The starting design is a 64-residue minibinder of three helices, modelled against a bacterial bleomycin resistance protein.

Starting binder: MMTLREVKKELVKIFKEHGKDMTWEELEEEMKKLLKENGIDSLEELKEAYNVIENIMYFLKEGR

Target: MEKLIEAVIPVLMSRDVAASLAFYEKLGFVEVFRDQADSPRYAAVARDGLELQLQWQDPSHWDHVLDRPVYRFYVSDVERAYAEFLRTGAIPASGSGPWCRPGDTPWGTREFHVRDPDGNGLQFYRAV

Modelled complex:
Amino acid sequence: MEKLIEAVIPVLMSRDVAASLAFYEKLGFVEVFRDQADSPRYAAVARDGLELQLQWQDPSHWDHVLDRPVYRFYVSDVERAYAEFLRTGAIPASGSGPWCRPGDTPWGTREFHVRDPDGNGLQFYRAV
Amino acid sequence: MMTLREVKKELVKIFKEHGKDMTWEELEEEMKKLLKENGIDSLEELKEAYNVIENIMYFLKEGR
Repeated sequence: MEKLIEAVIPVLMSRDVAASLAFYEKLGFVEVFRDQADSPRYAAVARDGLELQLQWQDPSHWDHVLDRPVYRFYVSDVERAYAEFLRTGAIPASGSGPWCRPGDTPWGTREFHVRDPDGNGLQFYRAV
Repeated sequence: MMTLREVKKELVKIFKEHGKDMTWEELEEEMKKLLKENGIDSLEELKEAYNVIENIMYFLKEGR
């Protein structure tokens, strides 16, 4: 089957692309490329046939606390994803709020939430 | 009457004025109060407000 649009690849803002690469490795992503070996400003990572890209953005131009986007990851098994990320160190053993570990939401899912180094929300979920 | 963005900024301010010592539950209660007071009641707006609370906890309380 021929598809005109074959994928959507988000480009996430990063204050430190090398640090972001290290973080996404803990989520099981594998580096696809980086623009330069030292102090990269642009890179890509992939897992399970999905790709994300990381672009350095001047931190004086945006607020990493106030208005960061959320990316929703539909997963086959929420508890198993959580256990993996806890083991790899992508999420801490303790945290604040109802979704620092798997929990039900008022909007009909079971999910847990991970925060990347730049405040991007990564929500791993499945409908219940 | 505040917009959702103004509510988010107010939550950051409230957290800092409490010496960066509020719990999740205390900040959540302030959030719900502000949303109600300003007529902000959609599910999408609630999700966005929760997202800023998570970042407040992650960066401002836990120092990450």

Helix 3 makes most of the contacts, running from the target's Trp107, past strand residues His113 and Arg115, to the loop around Val65. On helix 1, the binder's Arg5 and Lys8 form salt bridges with target Asp67, while Trp24 on helix 2 rests on the target's Ser96-Gly97-Pro98 loop. Every structure and binding outcome here is computed rather than measured.

Problem: Does binding survive N55D and G63R intact?

Solution: Yes, and it is predicted to improve, so both changes stay. On helix 3, Asp55 turns a hydrogen bond with target Arg115 into a salt bridge, and bonds to the backbone of Asp67 instead of Val65 and Gly119. The binder's new Arg63 lands near the like-charged target Arg15, making Asp55 the likelier contributor, though neither is tested alone.

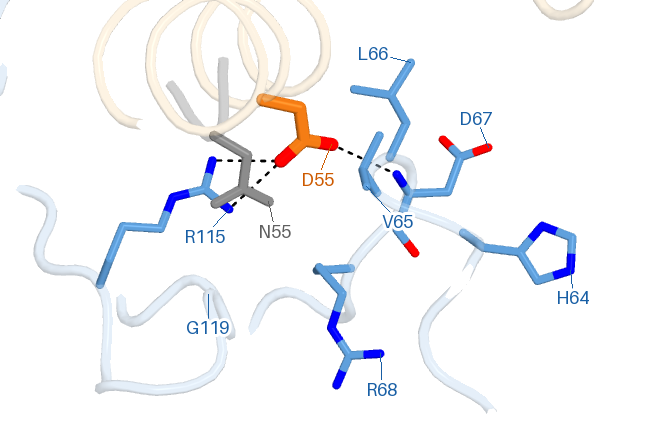
N55D, with the old side chain gray, the new one orange, and target residues including Asp67 and Arg115 blue. Dashes in these pictures mark polar contacts in a single prediction; the text follows the consensus of the predictions, so the two can differ.

Problem: Which direction does affinity move with K8L and D55E?

Solution: Sharply downward, by prediction. No reliable bound structure emerges. Leucine cannot keep Lys8's salt bridge to target Asp67, and glutamate may be too long for Asp55's place beside target Arg115.

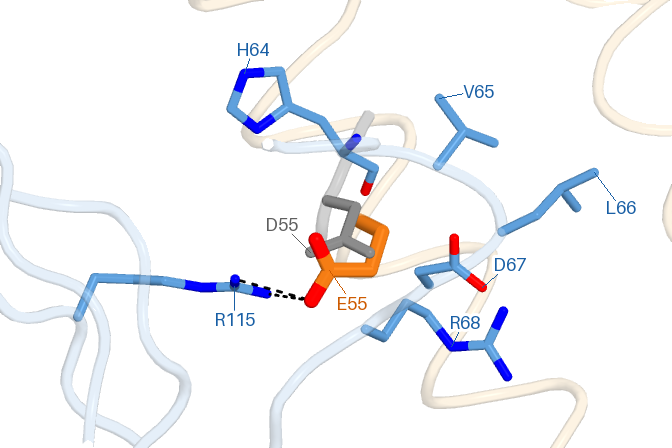
D55E beside target Asp67, Arg68 and Arg115.

Problem: Would the variant with L43E and F59W be preferred over the best design so far?

Solution: No, it is expected to bind far worse, and its placement is uncertain. Glutamate brings a charge where Leu43 lay against target Trp107, while tryptophan may overfill Phe59's spot by target Val65, Arg68 and Gly119.

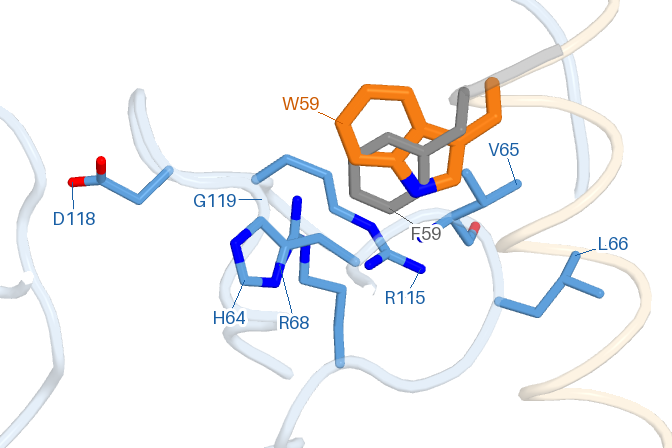
F59W with target Val65, Arg68 and Gly119.

Problem: Is the variant with N51Y and M57Y a weaker or stronger partner?

Solution: Much weaker, the prediction suggests. Asn51 had a hydrogen bond to target Gln123, and Met57 touched target Ser96. Two bulky rings may keep helix 3 from seating, but there is no dependable pose to inspect.

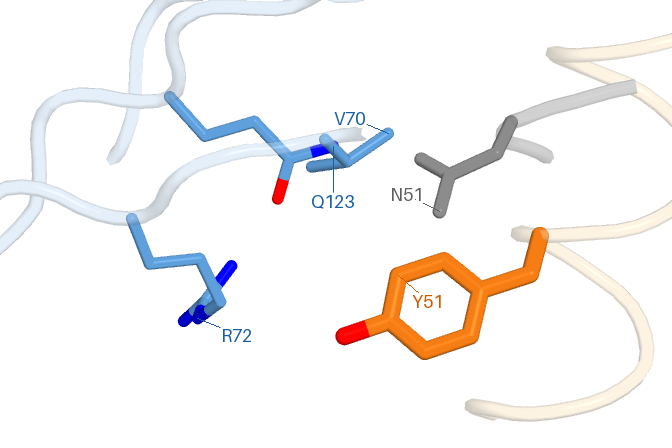
N51Y near target Val70, Arg72 and Gln123.

Problem: Is the variant with D55Q and M57L going to bind worse?

Solution: No, about equally in the model, and it is not kept. Gln55 gives up the salt bridge to target Arg115 but touches Val65 and bonds to the Arg68 backbone. Leu57 only grazes target Ser96, while the binder's Tyr50 and Ile53 reach target Pro98. These gains and losses may cancel.

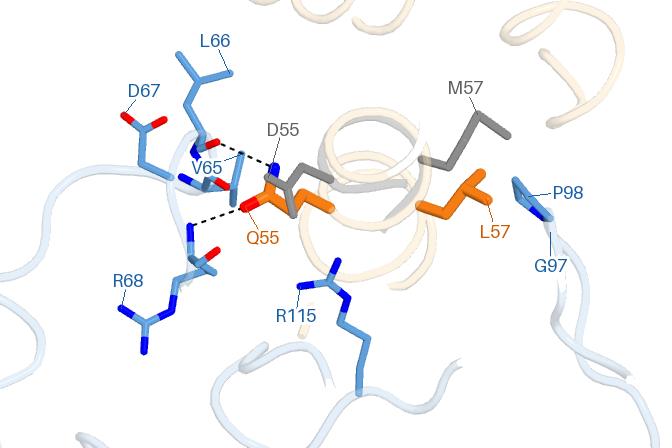
D55Q and M57L with target Val65, Arg68, Pro98 and Arg115.

Problem: Does binding survive K47R intact?

Solution: Yes, predicted binding improves, and the change is carried forward. Like the lysine, Arg47 on helix 3 lies against target Trp107, near the positive Arg72. Its flat guanidinium group may suit the indole ring better. Elsewhere, the binder's Tyr58 gains a hydrogen bond to the target backbone at Pro117, while Asp55 loses its bond to target Asp67.

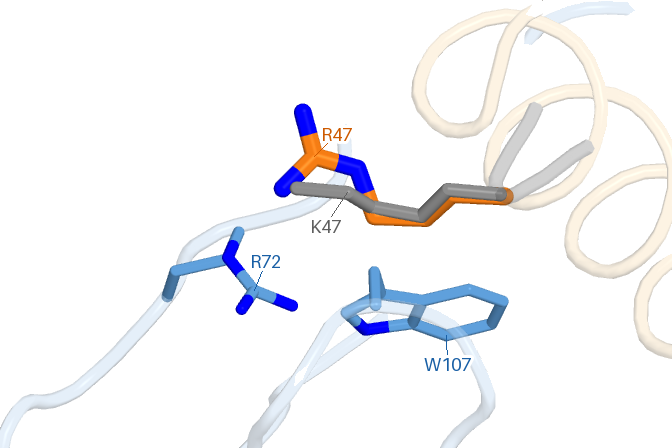
K47R beside target Arg72 and Trp107.

Problem: Which way does affinity move with W24S and E54T?

Solution: Far downward, as computed. Little Ser24 hardly reaches the target's Pro98 loop, which tryptophan covered. Thr54 touches target Arg115 but lacks the glutamate's hydrogen bond to His113. Either loss could be responsible.

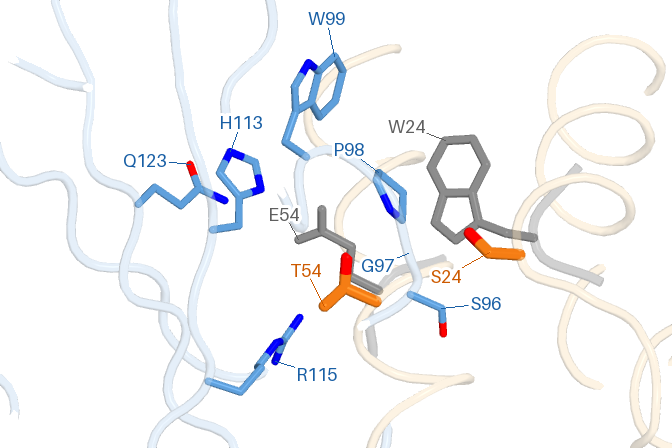
W24S and E54T with target Pro98, His113 and Arg115.

Problem: Would the variant with W24L and F59Q be preferred for engaging the target?

Solution: No, the best design so far is predicted to bind better. Leu24 holds only Pro98 of the target loop, and Gln59 meets target Val65 where phenylalanine met His64, Arg68 and Gly119. Removing two aromatic rings probably leaves less surface buried.

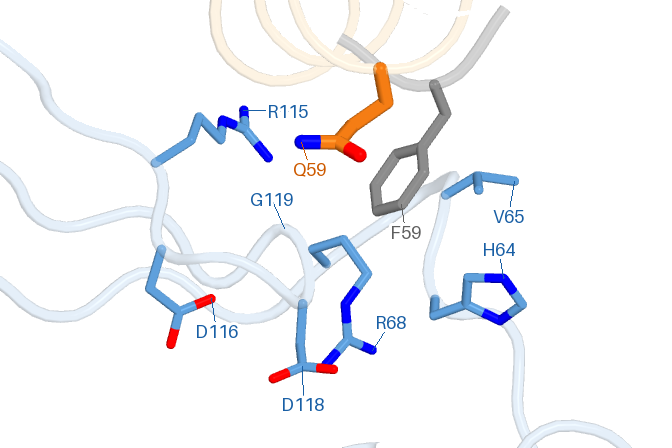
F59Q among target His64, Val65, Arg68 and Gly119.

Problem: Is the W24Q variant a weaker or stronger partner?

Solution: Far weaker in the prediction, and from a single change. Gln24 touches target Gly97 and Pro98, even hydrogen bonding to the Gly97 backbone, but loses Ser96. A flexible polar chain seems a poor substitute for a broad ring laid over glycine and proline.

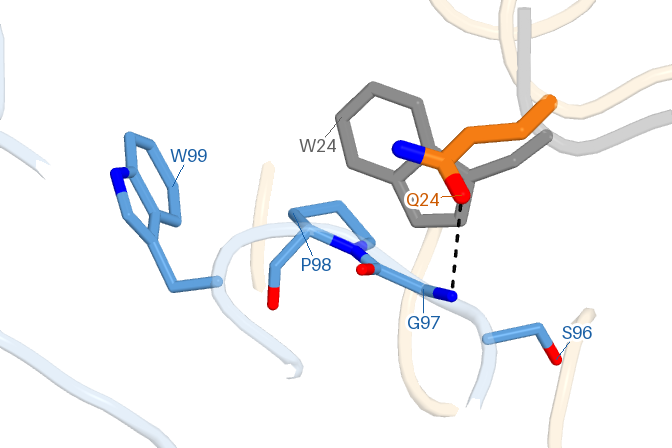
W24Q at target Ser96, Gly97 and Pro98.

Problem: Will the variant with Y50V and Y58H bind worse?

Solution: Yes, much worse by prediction, with no trustworthy pose. On helix 3, Tyr50 lay against target Trp99 and Trp107, while Tyr58 covered target Arg115 and Gly119 and bonded to the backbone of Asp116 and Pro117. The smaller replacements probably cannot span these surfaces.

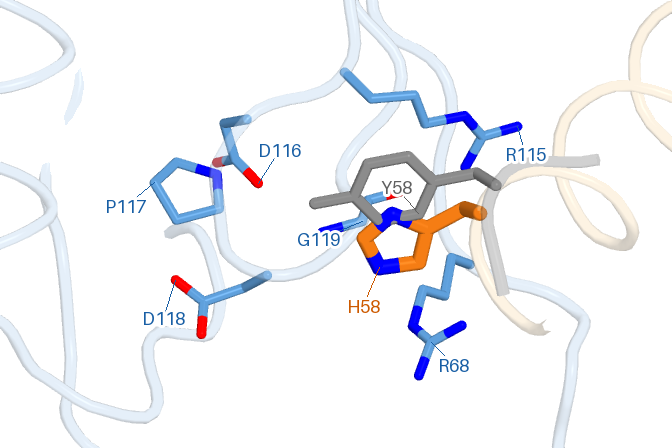
Y58H near target Arg115, Asp116, Pro117 and Gly119.

Problem: Does binding survive R47G and D55Y intact?

Solution: No, modelled binding weakens greatly. With no side chain, Gly47 all but loses target Trp107, and glycine may also loosen the helix. Tyr55 leans on target Leu66 and Asp67, without the salt bridge to Arg115.

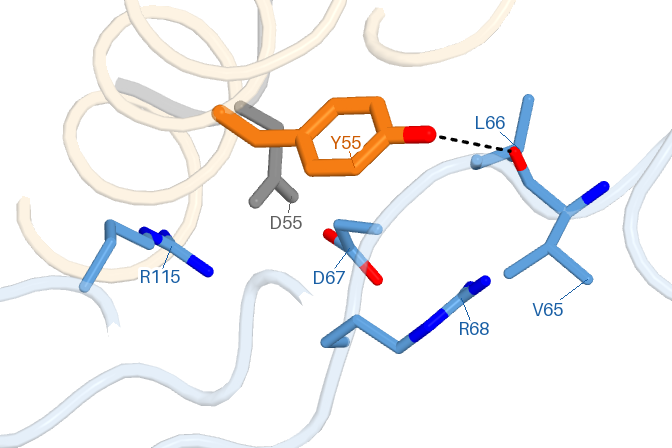
D55Y with target Leu66, Asp67 and Arg115.

Problem: In which direction do K8A and W24F move affinity?

Solution: Steeply downward, the model says. Ala8 cannot pair with target Asp67, and Phe24 keeps target Gly97 and Pro98 but misses Ser96. A smaller ring may be insufficient, though the lost salt bridge could equally explain the drop.

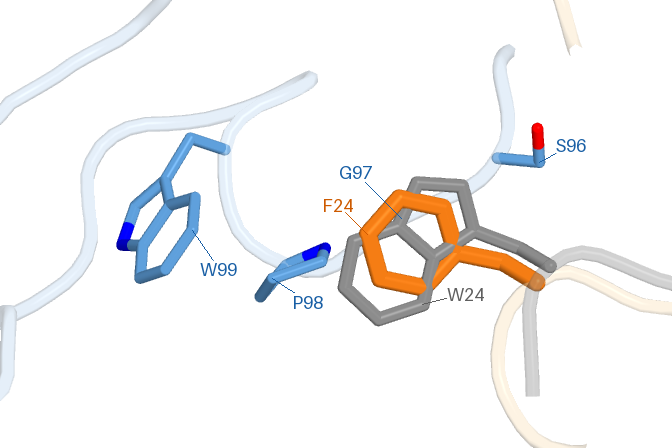
W24F beside target Ser96, Gly97 and Pro98.

Problem: Would the variant with E29V and Y58W be preferred over the best design so far?

Solution: Yes, it is predicted to bind better, and both changes are adopted. Trp58 gives up tyrosine's hydrogen bonds to the target backbone but spreads over target Arg68 and Asp118 as well as Arg115 and Gly119. A large ring plausibly suits those arginines. Val29 on helix 2 has no lasting target contact, though it could help indirectly.

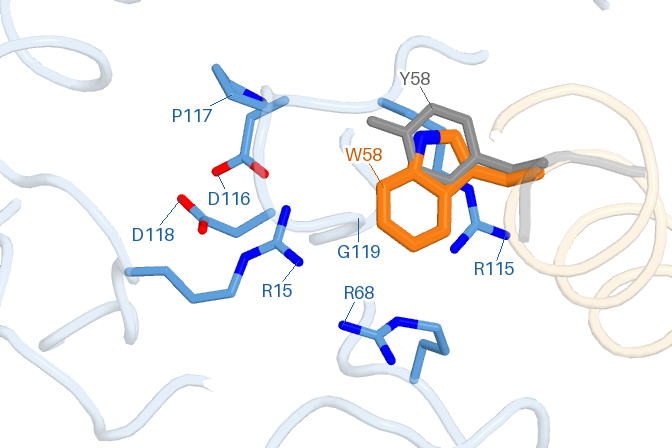
Y58W among target Arg68, Arg115, Asp118 and Gly119.

Problem: Do E26D and V52T make a weaker or stronger partner?

Solution: Stronger, by prediction, so both stay. Binder position 26 on helix 2 has no stable target contact before or after, and Thr52 on helix 3 only brushes target Leu66, as valine did. The contacts do not explain this gain.

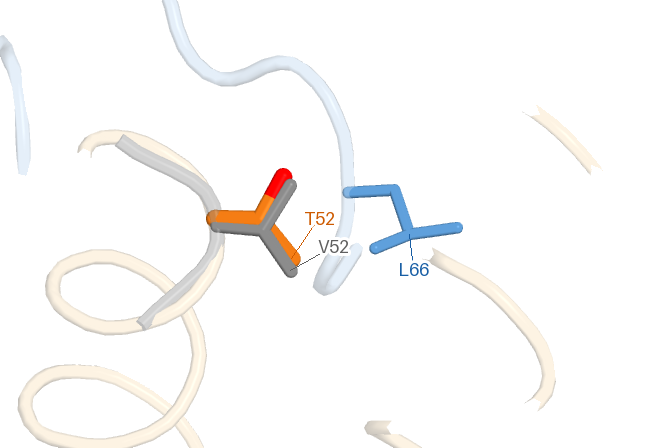
V52T near target Leu66.

Problem: Is the variant with L60S and E62Q going to bind worse?

Solution: No, about equally as computed, so the best design so far stands. Near the end of helix 3, Ser60 drops leucine's contact with target Val65, and Gln62 just skims target Arg15. Both positions seem peripheral.

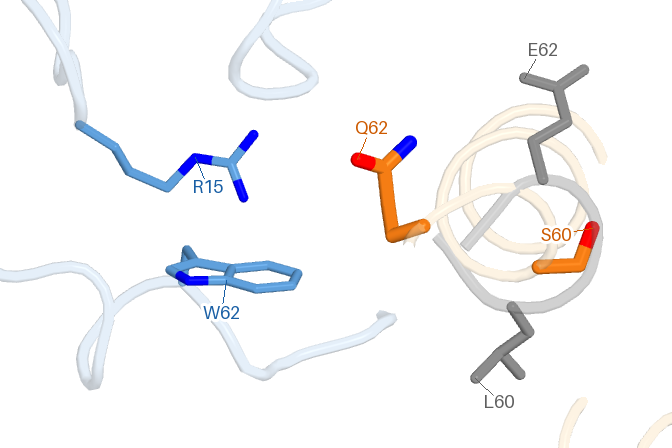
E62Q and L60S with target Arg15 and Trp62, the old binder laid onto the new pose.

Problem: Does binding survive R5Y and N51D intact?

Solution: Yes, predicted binding is about the same, and neither change is kept. Asp51 preserves asparagine's hydrogen bond to target Gln123 with a similar shape. The binder's Arg5 no longer has a steady partner to lose, and Tyr5 scarcely reaches target Leu66 and Asp67.

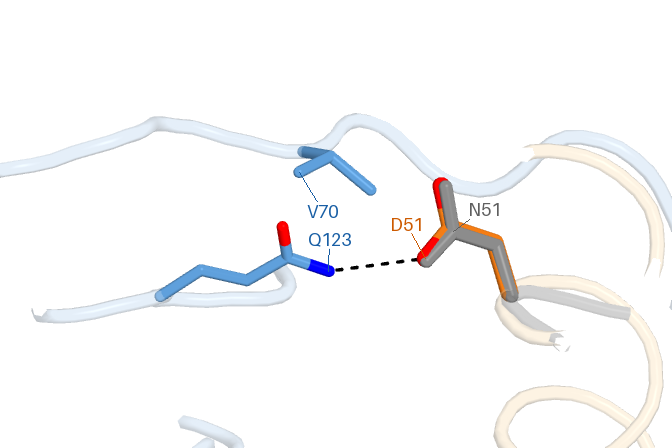
N51D beside target Val70 and Gln123.

Problem: Which direction does affinity move with R5Y and D55N?

Solution: Downward, in the model. Asn55 bonds to the backbone of target Val65 and reduces the Arg115 salt bridge to a hydrogen bond. Tyr5 settles on target Leu66, and the binder's Lys8 loses its bridge to target Asp67. Since the previous variant tolerates R5Y, suspicion falls on D55N. Charge is probably not the whole story, because the variant with neutral Gln55 holds level.

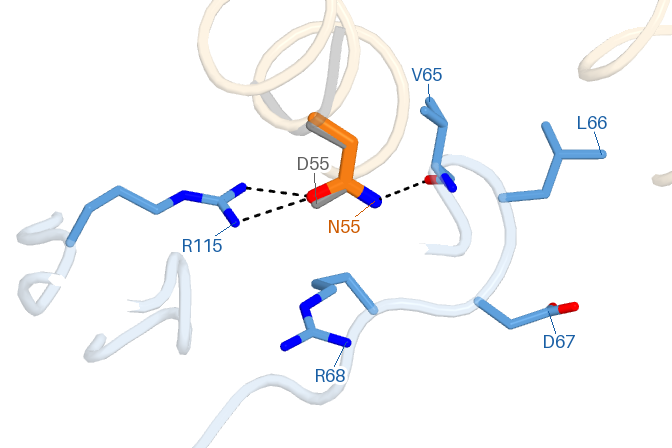
D55N with target Val65, Asp67 and Arg115.

Problem: Would the variant with K8W and W58Y be the preferred binder?

Solution: No, the best design so far is expected to bind far better. Trp8 still touches target Leu66 but cannot form a salt bridge with Asp67. Tyr58 bonds to the backbone of target Asp116 while losing Arg68 and Asp118. Both changes may cost something.

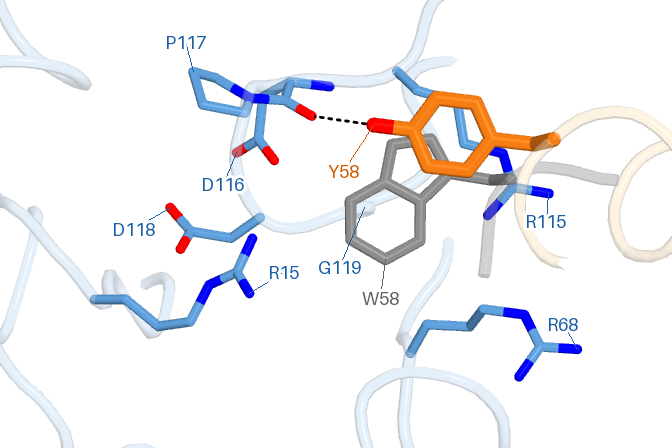
W58Y among target Arg68, Arg115, Asp116 and Asp118.

Problem: Is the variant with R47E and T52I a weaker or stronger partner?

Solution: Much weaker, as predicted. Glu47 stays on target Trp107 and gains a salt bridge with Arg72, but also approaches the negative Glu111. Ile52 barely meets target Val65 and Leu66, and the binder's Val12 and Asp55 each lose a contact with that loop. Repulsion or a shifted fit may outweigh the new charge pair.

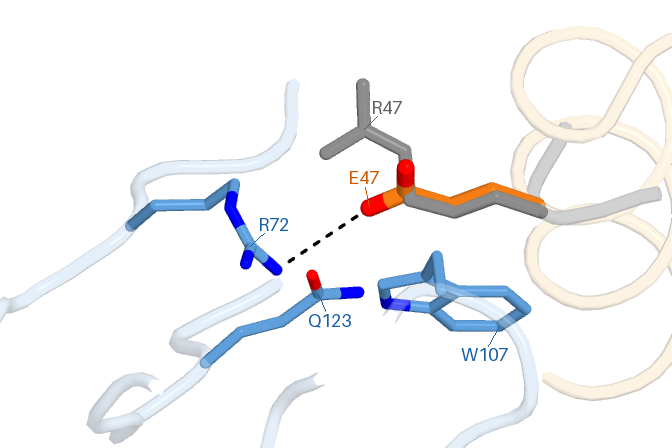
R47E beside target Arg72 and Trp107.

The best design overall carries E26D, E29V, K47R, V52T, N55D, Y58W and G63R. Its interface is confidently modelled, and it is predicted to bind far better than the start.

Final binder: MMTLREVKKELVKIFKEHGKDMTWEDLEVEMKKLLKENGIDSLEELREAYNTIEDIMWFLKERR

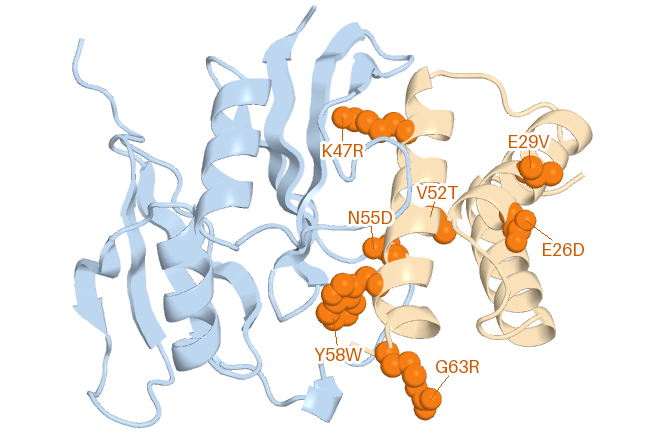
The final complex, with the target pale blue, the binder pale orange and side chains that differ from the start as orange spheres.

The predictions favor a binder with broad aromatic surfaces: tryptophan at 24 over the target's Pro98 loop and, less directly shown, tryptophan at 58 against target Arg68 and Arg115. They prefer arginine to lysine at 47, beside target Trp107. Paired changes also point to Lys8 for target Asp67 and a short, acidic Asp55 for target Arg115, although glutamine there is tolerated alongside M57L.

With the same caution about paired changes, they favor keeping the binder's Leu43 and Tyr50 against the target's tryptophan patch, Phe59 by target Val65, Glu54 for target His113, and a compact asparagine or aspartate at 51 for target Gln123. They argue against shrinking the aromatic residues, putting bulky rings at binder positions 51 or 55, and assuming that a new hydrogen bond or salt bridge will pay for whatever it displaces.